# Shaping a nanobody against anaphase-promoting complex subunit 10

The target is anaphase-promoting complex subunit 10 from Blastocystis hominis, or possibly one domain of it. The site spans several beta strands and nearby loops, mixing nonpolar side chains with serines and glutamates.

Target sequence: MDSTENISSEATWVVSSAELDHGVGNMIDGNIATYWQSNGEGPHVIEIHFASRKIITCIRFYISYATDTTYSPLLISVLYGDDGSTFQEYETFQVGEINDWYTLQTTVDGEPLKAFSLQVVISEMHHSGKNTRLRQVEIISPKESSSTSLDLFTYSDPYLNTFLSIR

Starting nanobody: QVQLQESGGGLVQAGGSLRLSCAASGNISSSNNMGWYRQAPGKEREFVAAIVGPSLAFYADSVKGRFTISRDNAKNTVYLQMNSLKPEDTAVYYCASGLGEYWGQGTQVTVSS

Nothing here is measured experimentally: structures and binding effects alike are computed. Residues are numbered sequentially along each chain, not by an antibody scheme. Every swap is in the nanobody, and each mutant is compared with the parent, the best design so far.

## CDR2 and its surroundings

Q: Leu56 in CDR2 rests against target Leu79 and Glu89. For binding, is leucine 56 to alanine an improvement or a regression?

A: A predicted regression, with no reliable pose. Alanine is probably too short to cover those residues.

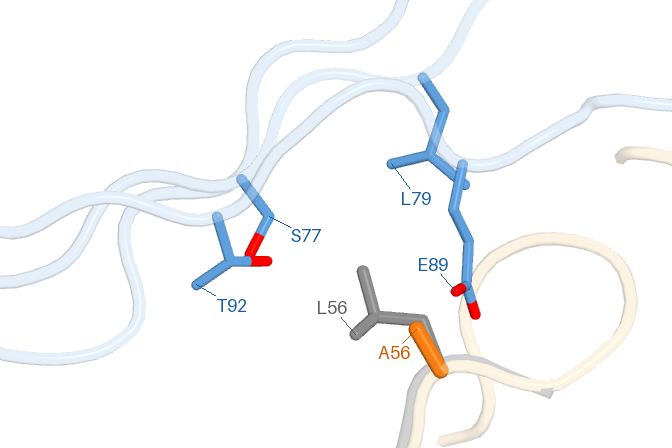
Leucine 56 to alanine, overlaid on the parent's pose near target Leu79 and Glu89, with the old side chain gray, the new orange and target residues blue. These views use one predicted model apiece and draw its polar contacts as dashes; the text follows the consensus of the predictions, so the two can differ.

Q: Phe58 in CDR2 lies against target Pro43, Val121 and Ser123. Is the binder improved by phenylalanine 58 to histidine?

A: It appears not; predicted binding worsens and the pose becomes uncertain. A polar ring may suit this largely nonpolar patch poorly.

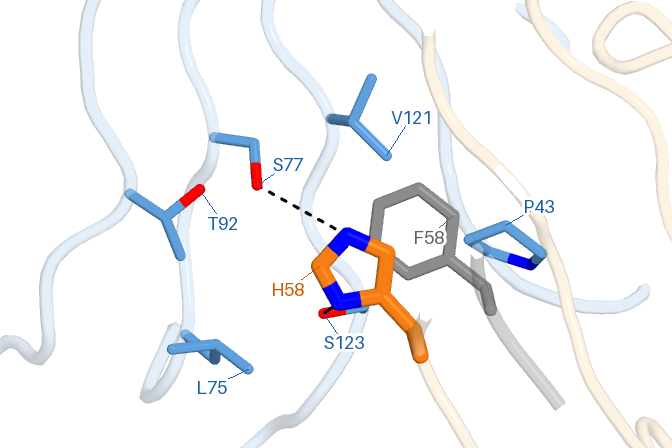
Phenylalanine 58 to histidine, near target Pro43, Val121 and Ser123.

Q: With Leu56 again on target Leu79 and Glu89, does leucine 56 to arginine make a stronger binder?

A: No, it is predicted to be weaker, and no convincing pose emerges. Arginine could pair with Glu89, but leucine's nonpolar packing seems to matter more.

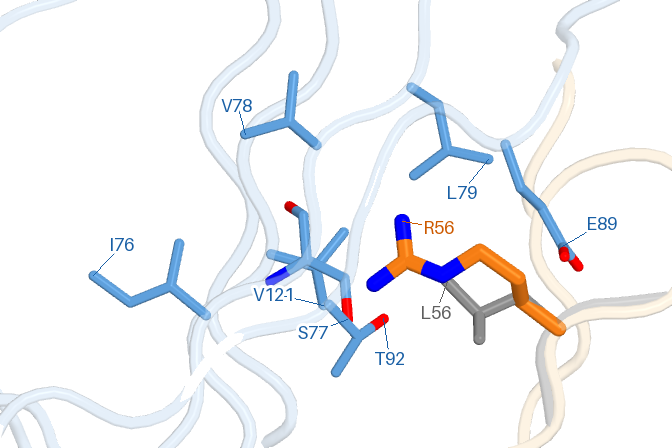
Leucine 56 to arginine, overlaid on the parent's pose near target Leu79 and Glu89.

Q: Asn32 in CDR1 touches target Phe87, Val52 in CDR2 touches Leu79, and Gly53 grazes both. If we swap asparagine 32 to threonine, valine 52 to threonine and glycine 53 to leucine, do we lose affinity?

A: Yes, predicted affinity falls, and the placement is unclear. Added polarity or crowding near target Leu79 could explain it, but no swap can be singled out.

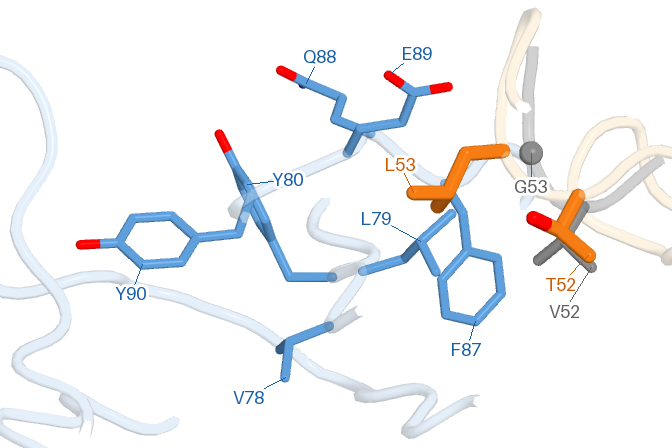
Valine 52 to threonine and glycine 53 to leucine, overlaid on the parent's pose near target Leu79 and Phe87.

## CDR3 and CDR2 across the strands

Q: Leu99 in CDR3 sits on target Val14, Ser16, Val45 and Glu47. Is leucine 99 to threonine an improvement or a regression?

A: A computed regression, without a dependable pose. Smaller, more polar threonine likely covers the valines less well.

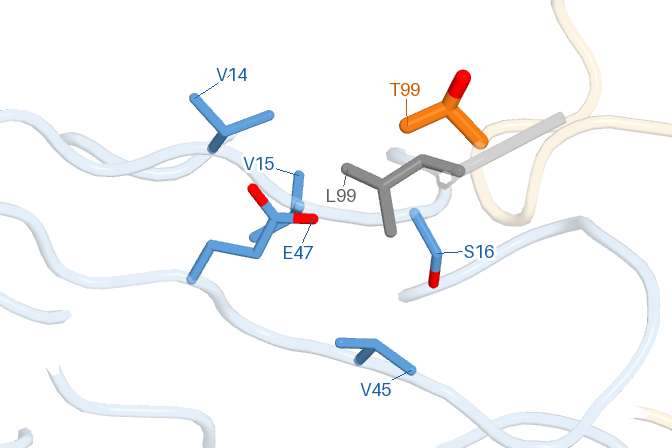
Leucine 99 to threonine, near target Val14, Ser16, Val45 and Glu47.

Q: Val52 leans on target Leu79. Is the binder improved by valine 52 to tyrosine?

A: It appears so; predicted binding improves, and this mutant becomes the parent. Tyr52 keeps target Leu79 and reaches Pro43, Val45 and Val121, although the binder's Ala50 leaves Pro43. The large ring probably covers nonpolar surface beyond valine's reach.

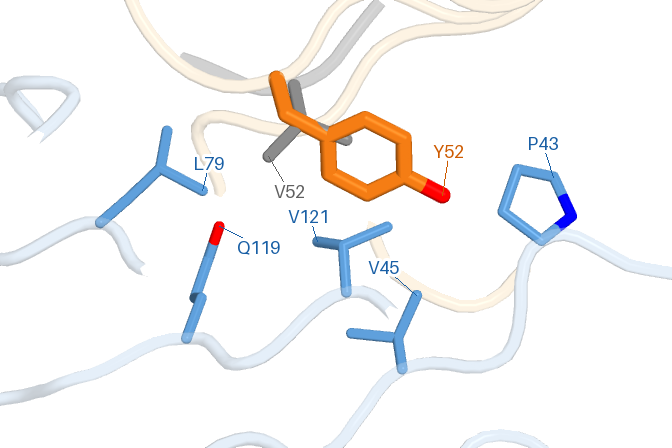
Valine 52 to tyrosine, among target Pro43, Val45, Leu79 and Val121.

Q: Ser55 in CDR2 and Gly100 and Glu101 in CDR3 make no consistent target contact. Do serine 55 to threonine, glycine 100 to lysine and glutamate 101 to arginine together give a stronger binder?

A: Yes, stronger by prediction, and all three carry forward. Thr55 hydrogen-bonds to target Glu89, Lys100 bonds to the backbone of target Glu41, and Arg101 finds no lasting partner. Added positive charge may also suit this acidic site, but the credit cannot be divided.

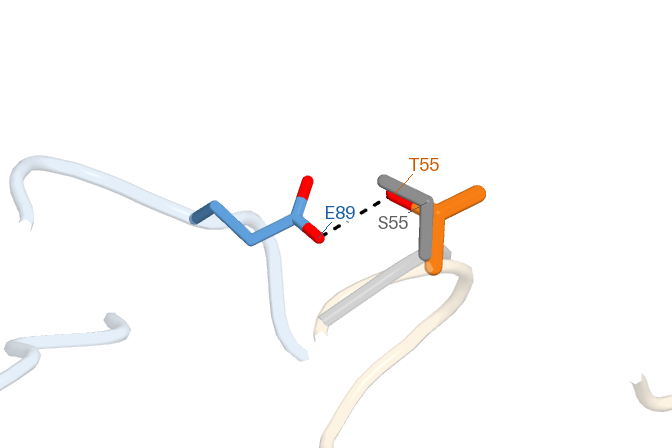
Serine 55 to threonine, beside target Glu89.

## Along CDR2

Q: Leu56 now adds a backbone hydrogen bond to target Glu89 to its packing on Leu79 and Glu89. If we swap leucine 56 to valine, do we lose affinity?

A: Yes, modelled affinity falls. Val56 touches the same residues, but its backbone bond disappears, as does a bond from the binder's Thr55 to target Glu89. The shorter, beta-branched side chain may shift the loop.

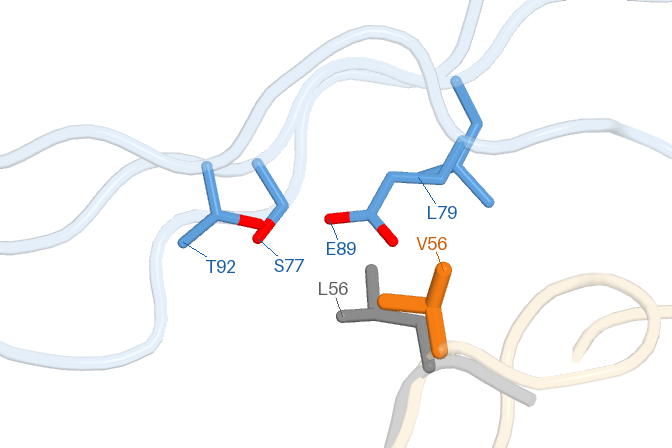
Leucine 56 to valine, near target Leu79 and Glu89.

Q: Ala57 has no regular contact with the target. Is alanine 57 to lysine an improvement or a regression?

A: A predicted improvement, so this is the new parent. Lys57 has no steady partner either. Elsewhere, the binder's Tyr37 bonds to the target's Gly42 backbone, Ala50 regains target Pro43, and Lys100 settles against target Glu41. Meanwhile, the binder's Asn32 and Tyr52 leave target Phe87 and Leu79, respectively. The benefit seems indirect, perhaps from long-range attraction or a shifted pose.

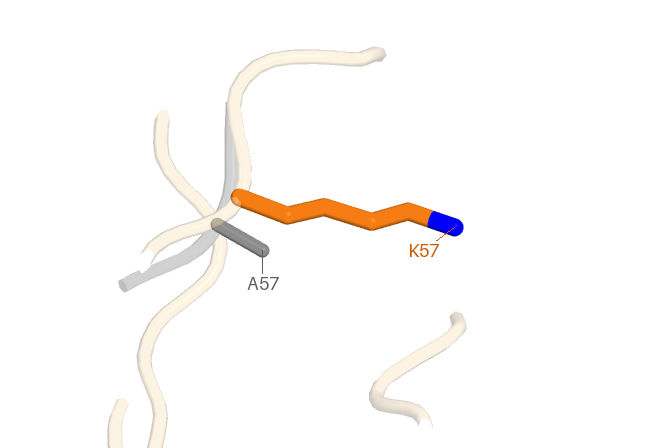
Alanine 57 to lysine, with no target residue close enough to draw.

Q: Tyr52 covers target Pro43, Val45 and Val121. Is the binder improved by tyrosine 52 to leucine?

A: It appears not; predicted binding worsens sharply. Leu52 keeps the valines but misses Pro43, and the binder's Tyr37 and Lys100 lose contacts with the target's Glu41–Pro43 loop. Tyrosine's reach probably helps seat the nanobody against that loop.

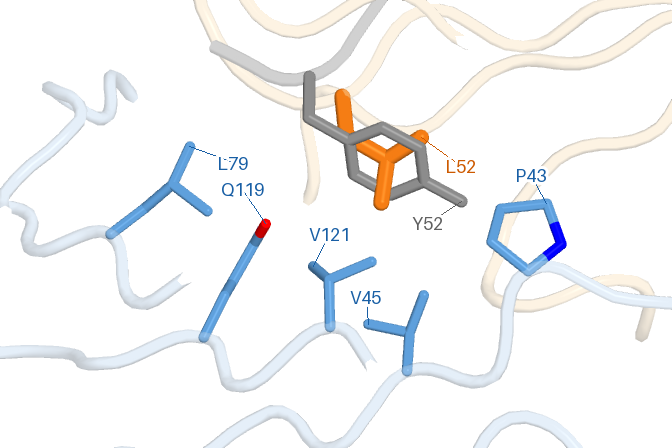
Tyrosine 52 to leucine, near target Pro43, Val45 and Val121.

Q: Ser31 in CDR1 brushes target Ser85 and Thr86, Gly53 brushes Leu79 and Phe87, and Pro54 brushes Phe87 and Gln88. Do serine 31 to lysine, glycine 53 to arginine and proline 54 to glycine give a stronger binder?

A: No, far weaker by prediction, with no trustworthy pose. Crowding or a looser CDR2 could be responsible; the swaps are not tested separately.

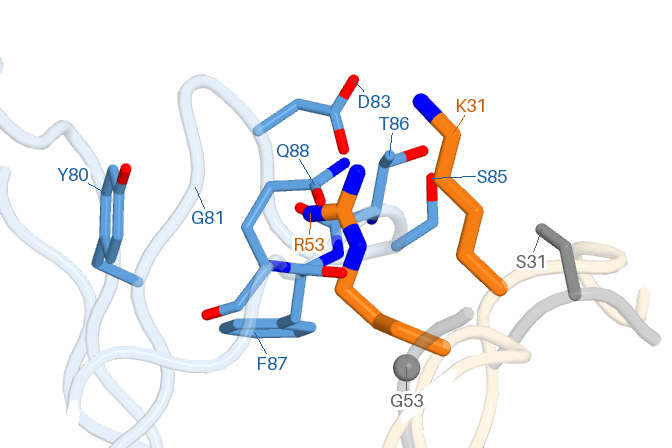
Glycine 53 to arginine and serine 31 to lysine, overlaid on the parent's pose near target Ser85, Thr86 and Phe87.

Q: Leu56 still packs against target Leu79 and Glu89. If we swap leucine 56 to histidine, do we lose affinity?

A: Yes, predicted affinity falls steeply, and the pose is unresolved. Together with alanine, arginine and valine, this suggests the spot needs both leucine's shape and its nonpolar character.

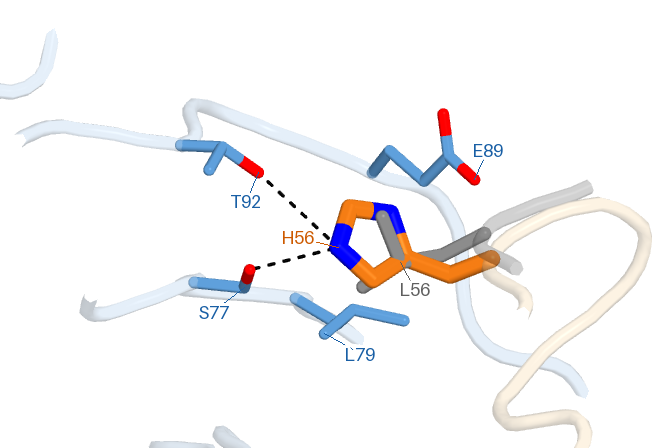
Leucine 56 to histidine, near target Leu79 and Glu89.

## The strand faces and their bordering loops

Q: Gly98 in CDR3 only skims target Val45. Is glycine 98 to leucine an improvement or a regression?

A: A predicted regression. Leu98 meets target Val45 and Gln119, and the binder's Arg45 gains contact with target Glu41. These gains do not explain the result; perhaps CDR3 needs glycine's flexibility.

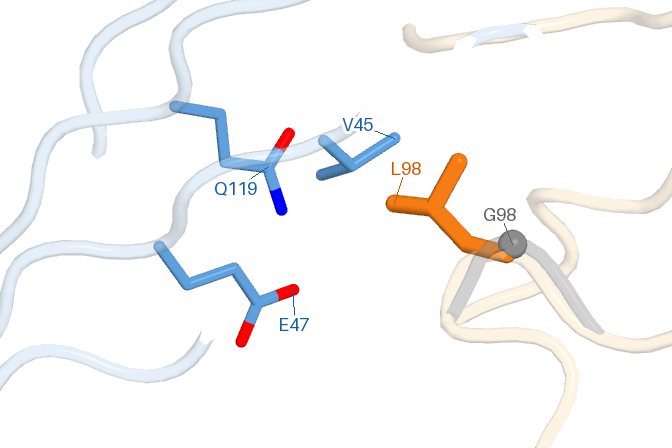
Glycine 98 to leucine, near target Val45, Glu47 and Gln119.

Q: Phe58 now rests on target Val121 and Ser123. Is the binder improved by phenylalanine 58 to isoleucine?

A: It appears so, by a large predicted margin, and the swap is kept. Ile58 lies on target Pro43 and Ser123. The binder's Tyr52 regains target Leu79, Leu56 reaches target Ser77, and Arg101 bonds to the target's Ser16 backbone, while Ala50 leaves Pro43. A compact side chain that stays nonpolar, unlike histidine, may let the surfaces settle closer.

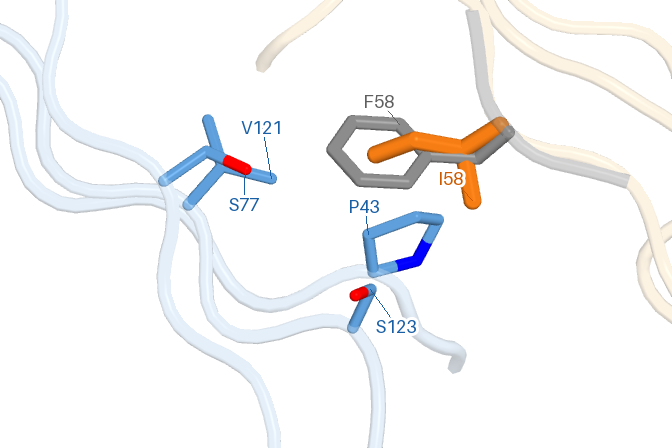
Phenylalanine 58 to isoleucine, near target Pro43, Val121 and Ser123.

Q: Gly53 grazes target Leu79 and Phe87, Gly98 skims Val45, and Leu99 sits on Ser16, Val45 and Glu47. Do glycine 53 to serine, glycine 98 to aspartate and leucine 99 to phenylalanine give a stronger binder?

A: No, it is predicted to be much weaker. Ser53 makes only glancing contact, Asp98 none that lasts, and Phe99 spreads onto target Val14 and Val15. The binder's Lys100 gains a bond to the target's Glu41 backbone, but Asn33, Tyr52 and Arg101 lose contacts with target Gln119, Leu79 and Val15, respectively. Bulk, negative charge or lost glycine flexibility might each contribute.

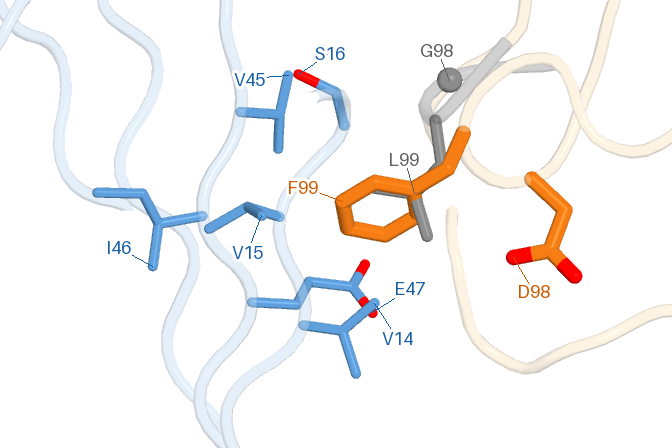
Leucine 99 to phenylalanine and glycine 98 to aspartate, near target Val14, Ser16, Val45 and Glu47.

Q: Asn33 in CDR1 hydrogen-bonds to target Gln119. If we swap asparagine 33 to aspartate, do we lose affinity?

A: Yes, computed affinity falls. Asp33 loses that bond and sits near target Glu47, where like charges probably repel. Despite new contacts elsewhere, the binder's Arg101 also releases the target's Val15 and Ser16 backbone.

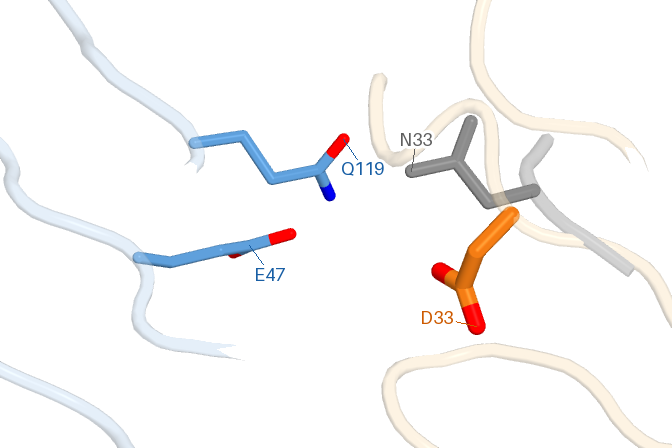
Asparagine 33 to aspartate, near target Glu47 and Gln119.

Q: Pro54 lightly touches target Phe87 and Gln88. Is proline 54 to aspartate an improvement or a regression?

A: Neither; it is predicted to perform on par, and the parent stays. Asp54 forms a backbone-to-backbone hydrogen bond with target Phe87, while the binder's Arg101 loses its bond to target Ser16. The two may offset each other.

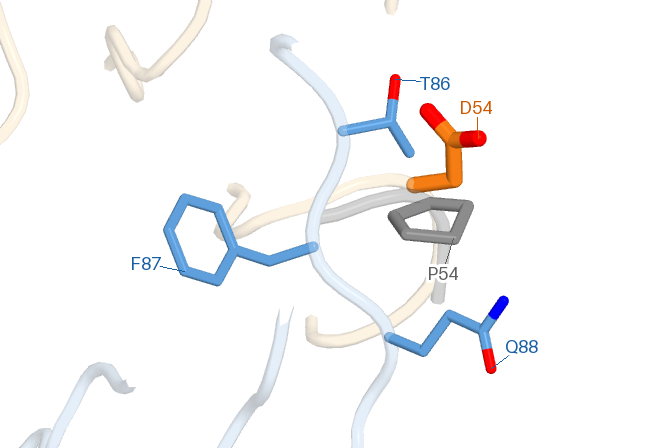
Proline 54 to aspartate, near target Thr86, Phe87 and Gln88.

## The whole interface

The best design carries Tyr52, Thr55, Lys57, Ile58, Lys100 and Arg101. It is predicted to bind far better than the starting nanobody, and its interface is modelled with confidence.

Final nanobody: QVQLQESGGGLVQAGGSLRLSCAASGNISSSNNMGWYRQAPGKEREFVAAIYGPTLKIYADSVKGRFTISRDNAKNTVYLQMNSLKPEDTAVYYCASGLKRYWGQGTQVTVSS

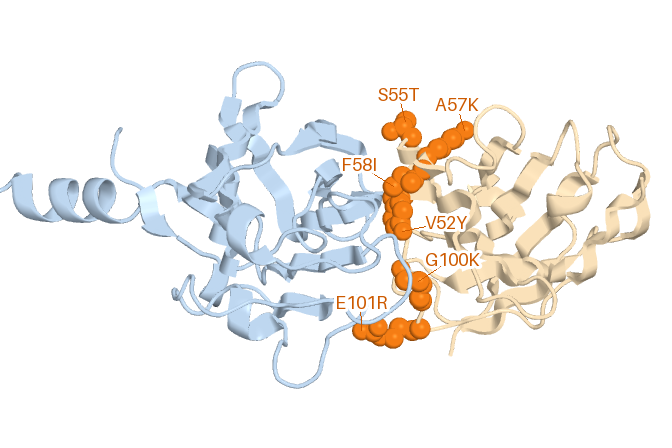
The final complex, with the target pale blue, the binder pale orange and side chains that differ from the start as orange spheres.

The predictions favor a closely fitted nonpolar center. That means a large aromatic at binder position 52 over target Pro43, Val45, Leu79 and Val121, and compact isoleucine at 58 on target Pro43 and Ser123. Leucine is preferred at 56, against target Ser77, Leu79 and Glu89, and at 99, against target Ser16, Val45 and Glu47.

Around this center, they favor neutral Asn33 bonding to target Gln119, and added positive charge, with the binder's Lys100 and Arg101 bonding to the target backbone at Pro43 and at Val15–Ser16. The framework's Tyr37, Arg45 and Phe47 hold the target's Glu41–Pro43 loop, with Arg45 forming a salt bridge to Glu41.

They disfavor smaller side chains at binder positions 52, 56 and 99, polar ones at 56 and 58, bulk at 98 and an acid near target Glu47. Glycine is also the cautious choice at 53, though it is only ever replaced alongside other swaps.